# A nanobody against a carrier domain

The starting design was a 113-residue nanobody that sat with CDR2 against a largely helical face of its target, CDR3 beside a loop, and CDR1 and the framework adding further contacts. The target was a carrier domain-containing protein from Actinomycetes, of which this sequence may be one domain.

Target: MTSSGVGHQFVMDFLRERRPDIGPLDPNLDLIESRIISSMMFVEFLYRLEEKTGQEINLEDVVPDDFRTINQIEARFFS

Starting design: EVQLVESGGGVVQPGGSLRLSCVASRIIYILEDVAWYRQTPGNQRDWLATIMAIGLTFYADSVKGRFTVSRDNAKNTVYLQMNSLRPEDTALYYCRDLLHDYWGQGTLVTVSS

Predicted complex (target, then binder):
Amino acid sequence: MTSSGVGHQFVMDFLRERRPDIGPLDPNLDLIESRIISSMMFVEFLYRLEEKTGQEINLEDVVPDDFRTINQIEARFFS
Amino acid sequence: EVQLVESGGGVVQPGGSLRLSCVASRIIYILEDVAWYRQTPGNQRDWLATIMAIGLTFYADSVKGRFTVSRDNAKNTVYLQMNSLRPEDTALYYCRDLLHDYWGQGTLVTVSS
């Protein structure tokens, strides 16, 4: 069920650095509703995402629904 | 010590609008990440929307397009604008401070003809 793509692993690595006890996540789990990602984590996540992908990511250009689930993140930035 | 206070609830006809407000009980407490929830009797609180301190907003699919969360930093207030209200939106509405997990007492919204 869980995607094993590069984007999925990137997101899980990011989350485990901050929550070492976090287990496997459903790639369709809403990361905002579940409060897995806070405002401070979101800003750092964008920085790390920019570093990993080489894409320039400005906060003003963020489409919020691209960041709700792991699958959405992978589709937007890693496909 | 800190509590959130919701206001703006009331009775409205289907298709109507209401704007809810959320403030902190202590003027020195600055609201940052705030979420709105609602609860009907016998059910868990449902997440509706989140506004982050950085300005991003997120919505549950059930309210997307009808509800808008916003903030006025000068007034240290977060709002929930509810449009095109339906009977199933009848509930007790809560705001929640996500940093310290403070809740309000809720404000009742009743949508009925």

All structures and binding effects here were computed, and none was tested experimentally. Numbering runs sequentially along each chain and follows no antibody scheme.

In CDR2, binder M52, I54, L56 and F58 covered a mostly nonpolar patch that included target I32, F42, V43, L59, V62 and P64. Binder D33, in CDR1, hydrogen-bonded to the backbone of target S39, while R96, L98 and D101 of CDR3 gathered around target R35. In the framework, W47 rested against target E33 and R68, and K64 formed a salt bridge with target D65.

Each variant was made from the best design so far, called the reference, and compared with it. Substitutions always refer to the binder.

## CDR2 and the helical face

F58→V replaced a CDR2 ring that lay against target I32, P64 and R68. The variant was predicted to bind far worse, and the starting design remained the reference. No reliable pose emerged. Valine is nonpolar but short and branched, so it probably could not span the surface that phenylalanine covered.

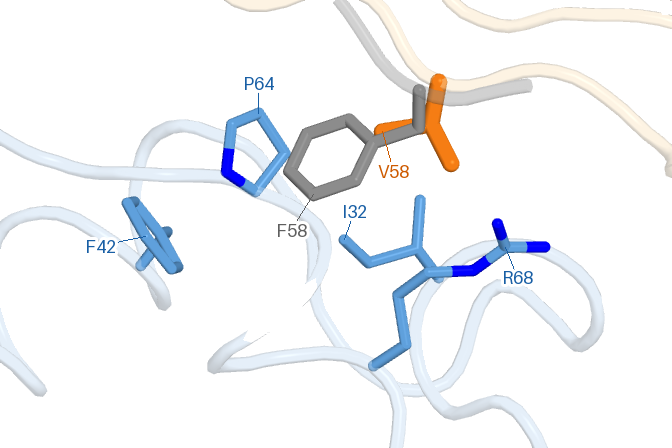
F58→V beside target I32, F42, P64 and R68, with the old side chain gray, the new one orange and target residues blue. Each close-up shows one of several predicted models, with close polar atoms joined by dashes; the text follows the consensus of the predictions, so the two can differ.

T50→D/L56→I/F58→Y/D101→R altered CDR2 and CDR3 together. Besides the F58 ring, it replaced T50, which grazed target I32; L56, which touched target F42, L59 and V62; and D101, which formed a salt bridge with target R35. It ranked far lower and was discarded, with no dependable placement on the target. An acid beside a nonpolar patch and an arginine facing another arginine were both plausible liabilities, but no substitution could be singled out.

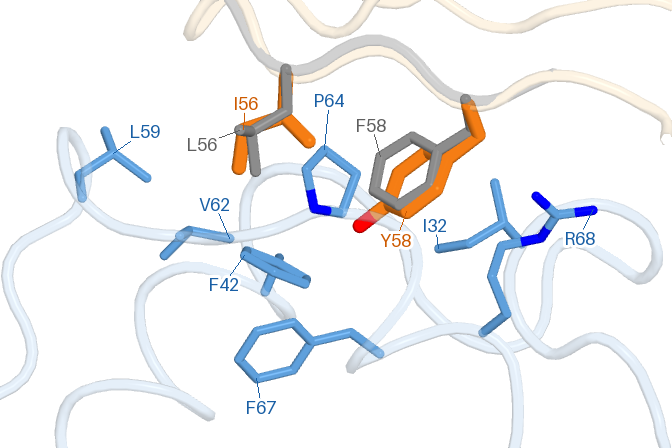
F58→Y and L56→I, overlaid on the reference pose, near target I32, F42, L59, V62, P64 and R68.

F58→M put a flexible, sulfur-containing chain in place of the ring on target I32, P64 and R68. Predicted binding was far worse, and the variant was dropped. Its pose was uncertain. Because methionine is fairly large and nonpolar, the result suggested that the ring's flat, rigid shape mattered as well as its hydrophobicity.

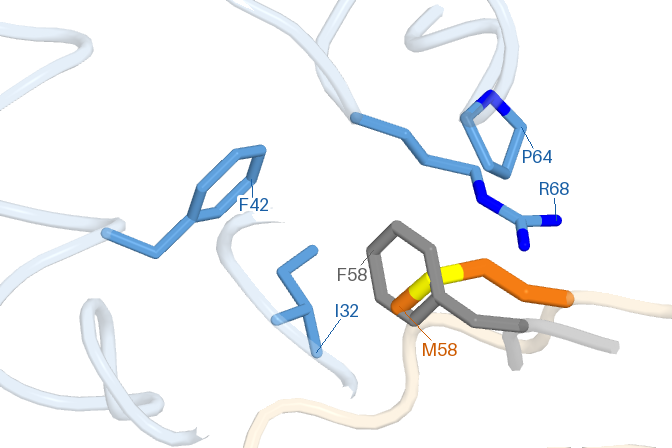
F58→M with target I32, F42, P64 and R68.

F58→A cut the same ring back to a methyl group. This variant ranked far below the reference and gave no trustworthy complex. Alanine presumably left target I32 and P64 largely uncovered.

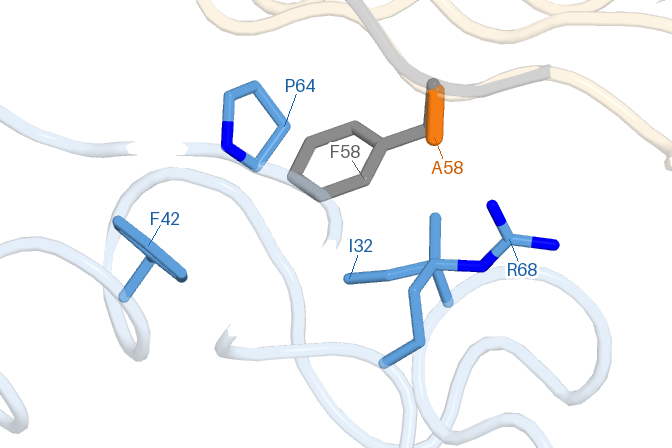
F58→A, overlaid on the reference pose, with target I32, F42, P64 and R68.

## CDR3 and target R35

D101→Q exchanged the acid paired with target R35 for a longer, neutral amide. It was predicted to bind worse and was not kept. Q101 made no lasting target contact, binder R96 no longer lay against target R35, and binder L98 lost its backbone hydrogen bond to that arginine. The cost may have come from this wider loosening of CDR3 more than from the salt bridge alone.

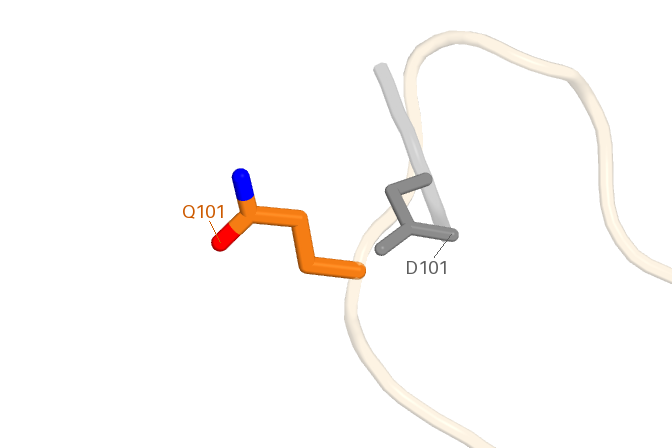
D101→Q, with the old binder overlaid on the new pose and no target residue close enough to draw.

## Around target S39 and F42

I30→S/M52→F changed a CDR1 residue with no persistent target contact and a CDR2 methionine that touched target S39 and F42. The variant ranked higher and became the reference. F52 kept the methionine's partners and added target I32 and S38, while S30 stayed out of the interface. Broader packing by the ring was the likelier explanation, although neither substitution was tested alone. Binder D101 lost its salt bridge with target R35, so a design could improve without that pair.

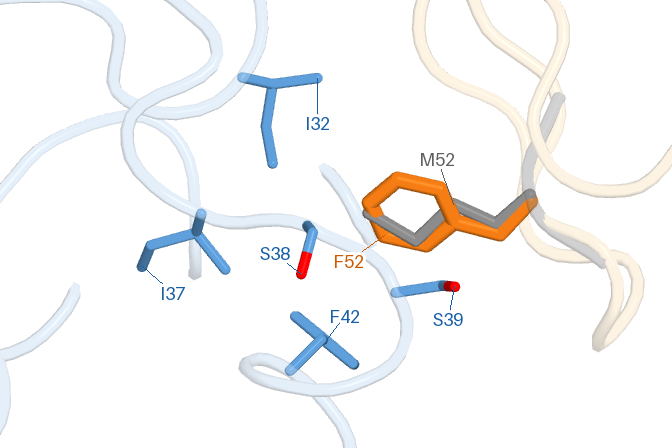
M52→F among target I32, I37, S38, S39 and F42.

D33→Y/T57→F introduced two aromatic side chains. In the reference, binder D33 sat against target S39 and hydrogen-bonded to both its backbone and its side chain, while binder T57 only brushed target P64. The variant was predicted to bind far worse and was set aside. It could not be placed reliably. A small carboxylate suits the hydrogen-bond donors of a serine, and tyrosine may have disrupted that fit, though crowding by F57 was also possible.

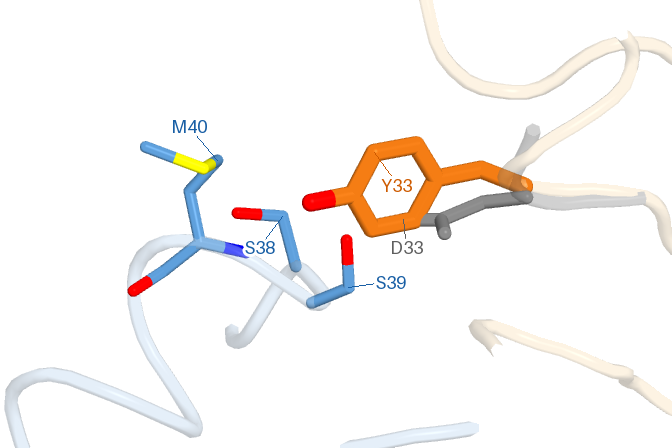
D33→Y, overlaid on the reference pose, beside target S38, S39 and M40.

S30→R/L56→I/F58→L/D101→N mixed peripheral and central substitutions. Binder S30 had no stable partner, and D101 now barely reached target R35. Binder L56 lay on target F42, L59 and V62, and F58 on target I32, P64 and R68. The variant ranked far lower, leaving the reference in place, and had no convincing pose. Reshaping the two CDR2 side chains was the most plausible cause, since even leucine and isoleucine branch differently and fill different spaces.

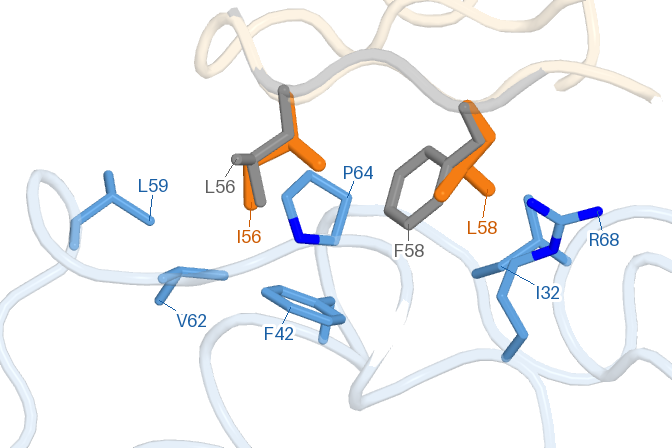
F58→L and L56→I, overlaid on the reference pose, with target I32, F42, L59, V62, P64 and R68.

## CDR2 beside target R68

Y59→W enlarged a CDR2 residue whose backbone hydrogen-bonded to target R68. It was predicted to bind worse, so tyrosine stayed. W59 kept the hydrogen bond, and binder K64 no longer sat near the like charge of target R68. These contacts did not explain the decline.

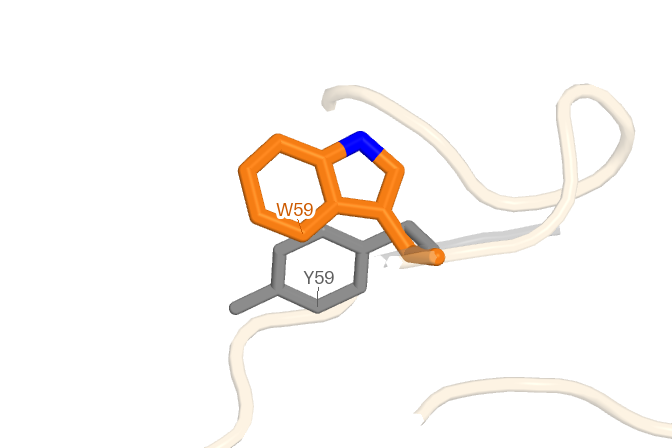
Y59→W, with no target residue close enough to draw.

F58→Y/Y59→G added a hydroxyl to the ring on target I32, P64 and R68, and removed the side chain of the neighbour bonded to target R68. The pair ranked far lower and was not carried forward. No well-defined complex resulted. The hydroxyl may have been hard to accommodate, or glycine may have made the binder's backbone too flexible.

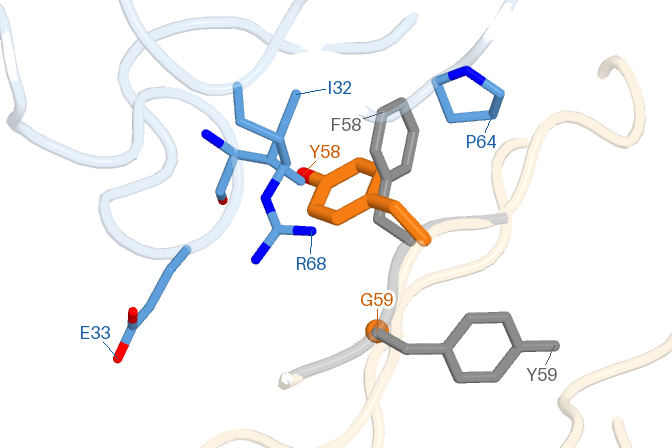
F58→Y/Y59→G, overlaid on the reference pose, near target I32, E33, P64 and R68.

I54→E/F58→W/Y59→K/R96→K changed those same two positions along with binder I54, which touched target V43 and L59, and binder R96, which lay against target R35. Predicted binding was far worse, and the reference stood. Without a credible pose, the cause stayed open. Glutamate would be costly to bury on nonpolar residues, tryptophan might be too large, and K59 could be repelled by target R68.

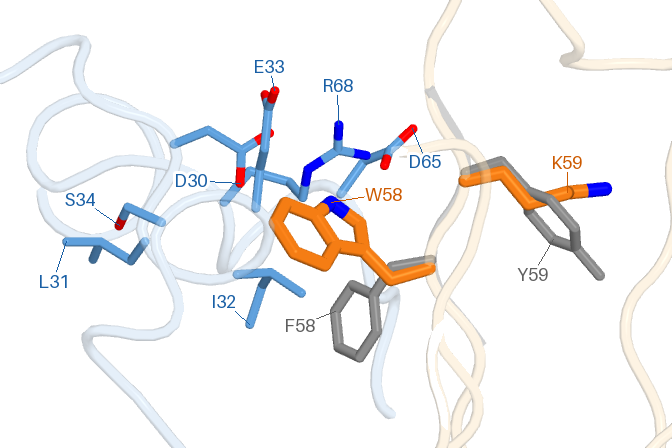
F58→W and Y59→K, overlaid on the reference pose, near target D30, I32, E33, D65 and R68.

## The target stretch from I32 to S39

D33→L/R96→Q replaced the aspartate bonded to target S39 and the arginine beside target R35. The variant ranked far lower and was rejected, and its position on the target was unresolved. Leucine's side chain cannot form hydrogen bonds, so any relief of repulsion at position 96 may have been outweighed by a loss at target S39. This agreed with the D33→Y variant, although neither isolated position 33.

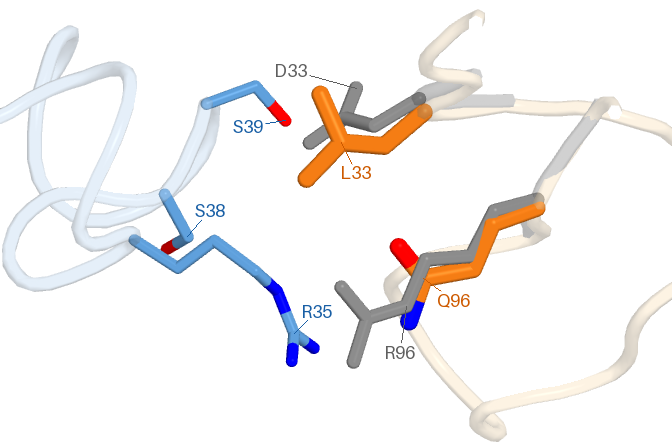
D33→L/R96→Q, overlaid on the reference pose, with target R35, S38 and S39.

F52→L/F58→Y altered both CDR2 phenylalanines, the first on target I32, S38, S39 and F42, the second on target I32, P64 and R68. It was predicted to bind far worse, and both rings were retained. There was no reliable pose to inspect. Leucine probably covered less surface, and tyrosine's hydroxyl may have fitted poorly, but their effects could not be separated.

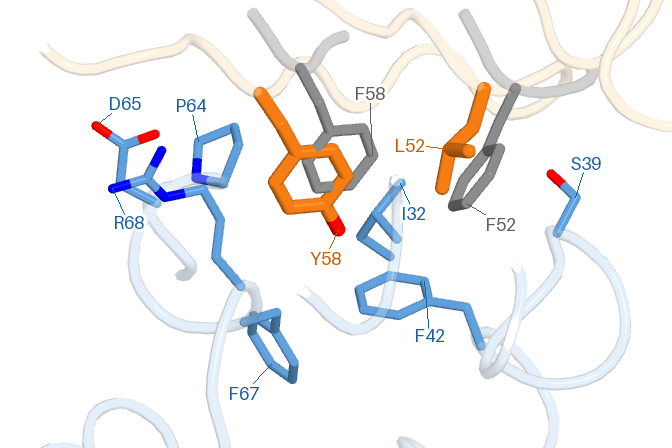
F52→L/F58→Y with target I32, S39, F42, P64 and R68.

L98→N made a CDR3 residue polar at a similar size. The leucine had rested on target R35 and hydrogen-bonded to it through its own backbone. The variant was predicted to bind better and became the reference. N98 made the same contacts, so they did not account for the gain. An amide may simply have suited the surroundings of a charged loop residue better than a hydrocarbon did.

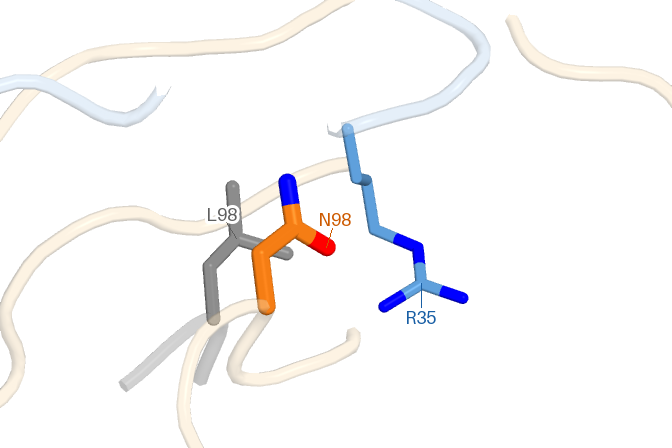
L98→N beside target R35.

## The outer parts of CDR1 and CDR3

I28→D/Y29→I/L99→N/H100→Y changed two residues in CDR1 and two in CDR3, none in steady contact with the target. The variant ranked higher, and all four substitutions passed into the reference. The new residues also lacked lasting contacts, and binder R96 stopped resting on target R35. The contacts offered no explanation, though an indirect effect on loop shape was possible.

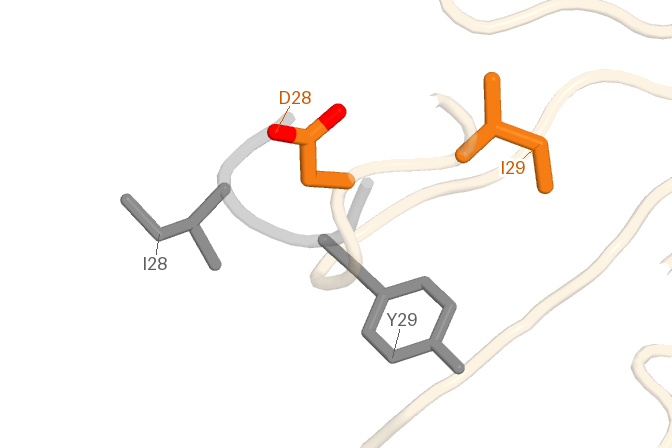
I28→D and Y29→I, with the old binder overlaid on the new pose and no target residue close enough to draw.

## CDR2 over target V43 and P64

I54→G/F58→L removed the side chain touching target V43 and L59 and replaced the ring that now lay on target I32 and P64. It ranked far below the reference and was dropped. No dependable arrangement was found, plausibly because both substitutions took packing surface away from CDR2.

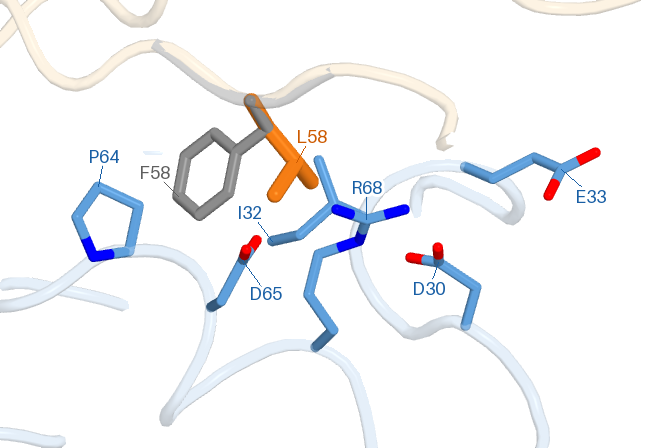
F58→L, overlaid on the reference pose, near target I32, E33, P64, D65 and R68.

F58→D placed a short acid where the ring met target I32 and P64. It was predicted to bind far worse, the reference was kept, and the variant's pose was uncertain. Although target R68 was nearby, any attraction to it seemed unable to offset losing the ring and placing a charge against nonpolar residues.

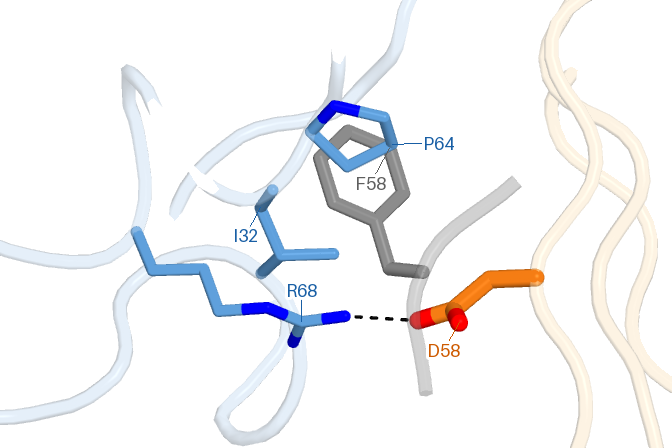
F58→D with target I32, P64 and R68.

## The whole interface

The best design overall carried I28→D/Y29→I/I30→S/M52→F/L98→N/L99→N/H100→Y. It was predicted to bind far better than the starting design, and its interface was modelled with confidence.

Final design: EVQLVESGGGVVQPGGSLRLSCVASRIDISLEDVAWYRQTPGNQRDWLATIFAIGLTFYADSVKGRFTVSRDNAKNTVYLQMNSLRPEDTALYYCRDNNYDYWGQGTLVTVSS

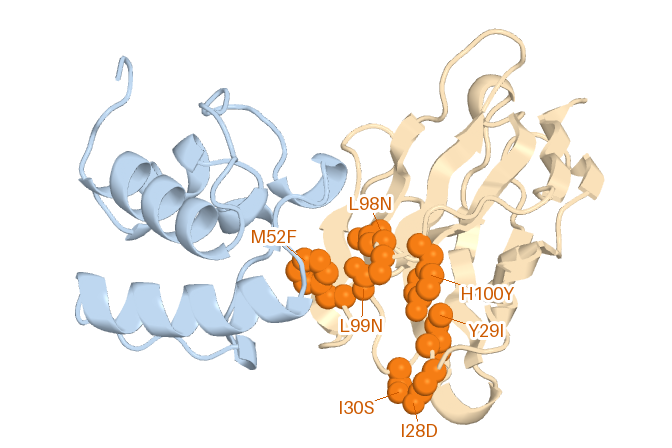
The final complex, with the target pale blue, the binder pale orange and side chains that differ from the start shown as orange spheres.

The predictions favored a nonpolar CDR2 shaped to the target's helical face: F58 on target I32 and P64, F52 across target I32, S38, S39 and F42, and the aliphatic I54 and L56 over target F42, V43, L59 and V62. The evidence was strongest for F58, where valine, methionine, alanine and aspartate each ranked far lower alone. Tyrosine, leucine and tryptophan there appeared only in combinations, all of which also ranked far lower. Positions 52, 54 and 56 were never changed alone.

Around this core, the predictions favored a small hydrogen-bond acceptor, D33, facing target S39; tyrosine over tryptophan at binder position 59; and asparagine at 98 and aspartate at 101 near target R35. Framework W47 and K64 kept their contacts but were never varied. Binder positions 28 to 30, 99 and 100 offered room for change. On these predictions, the things to avoid were replacing F58, putting bulky side chains at position 33, and introducing charge or glycine into the CDR2 contact surface, the last two judged only from combined substitutions.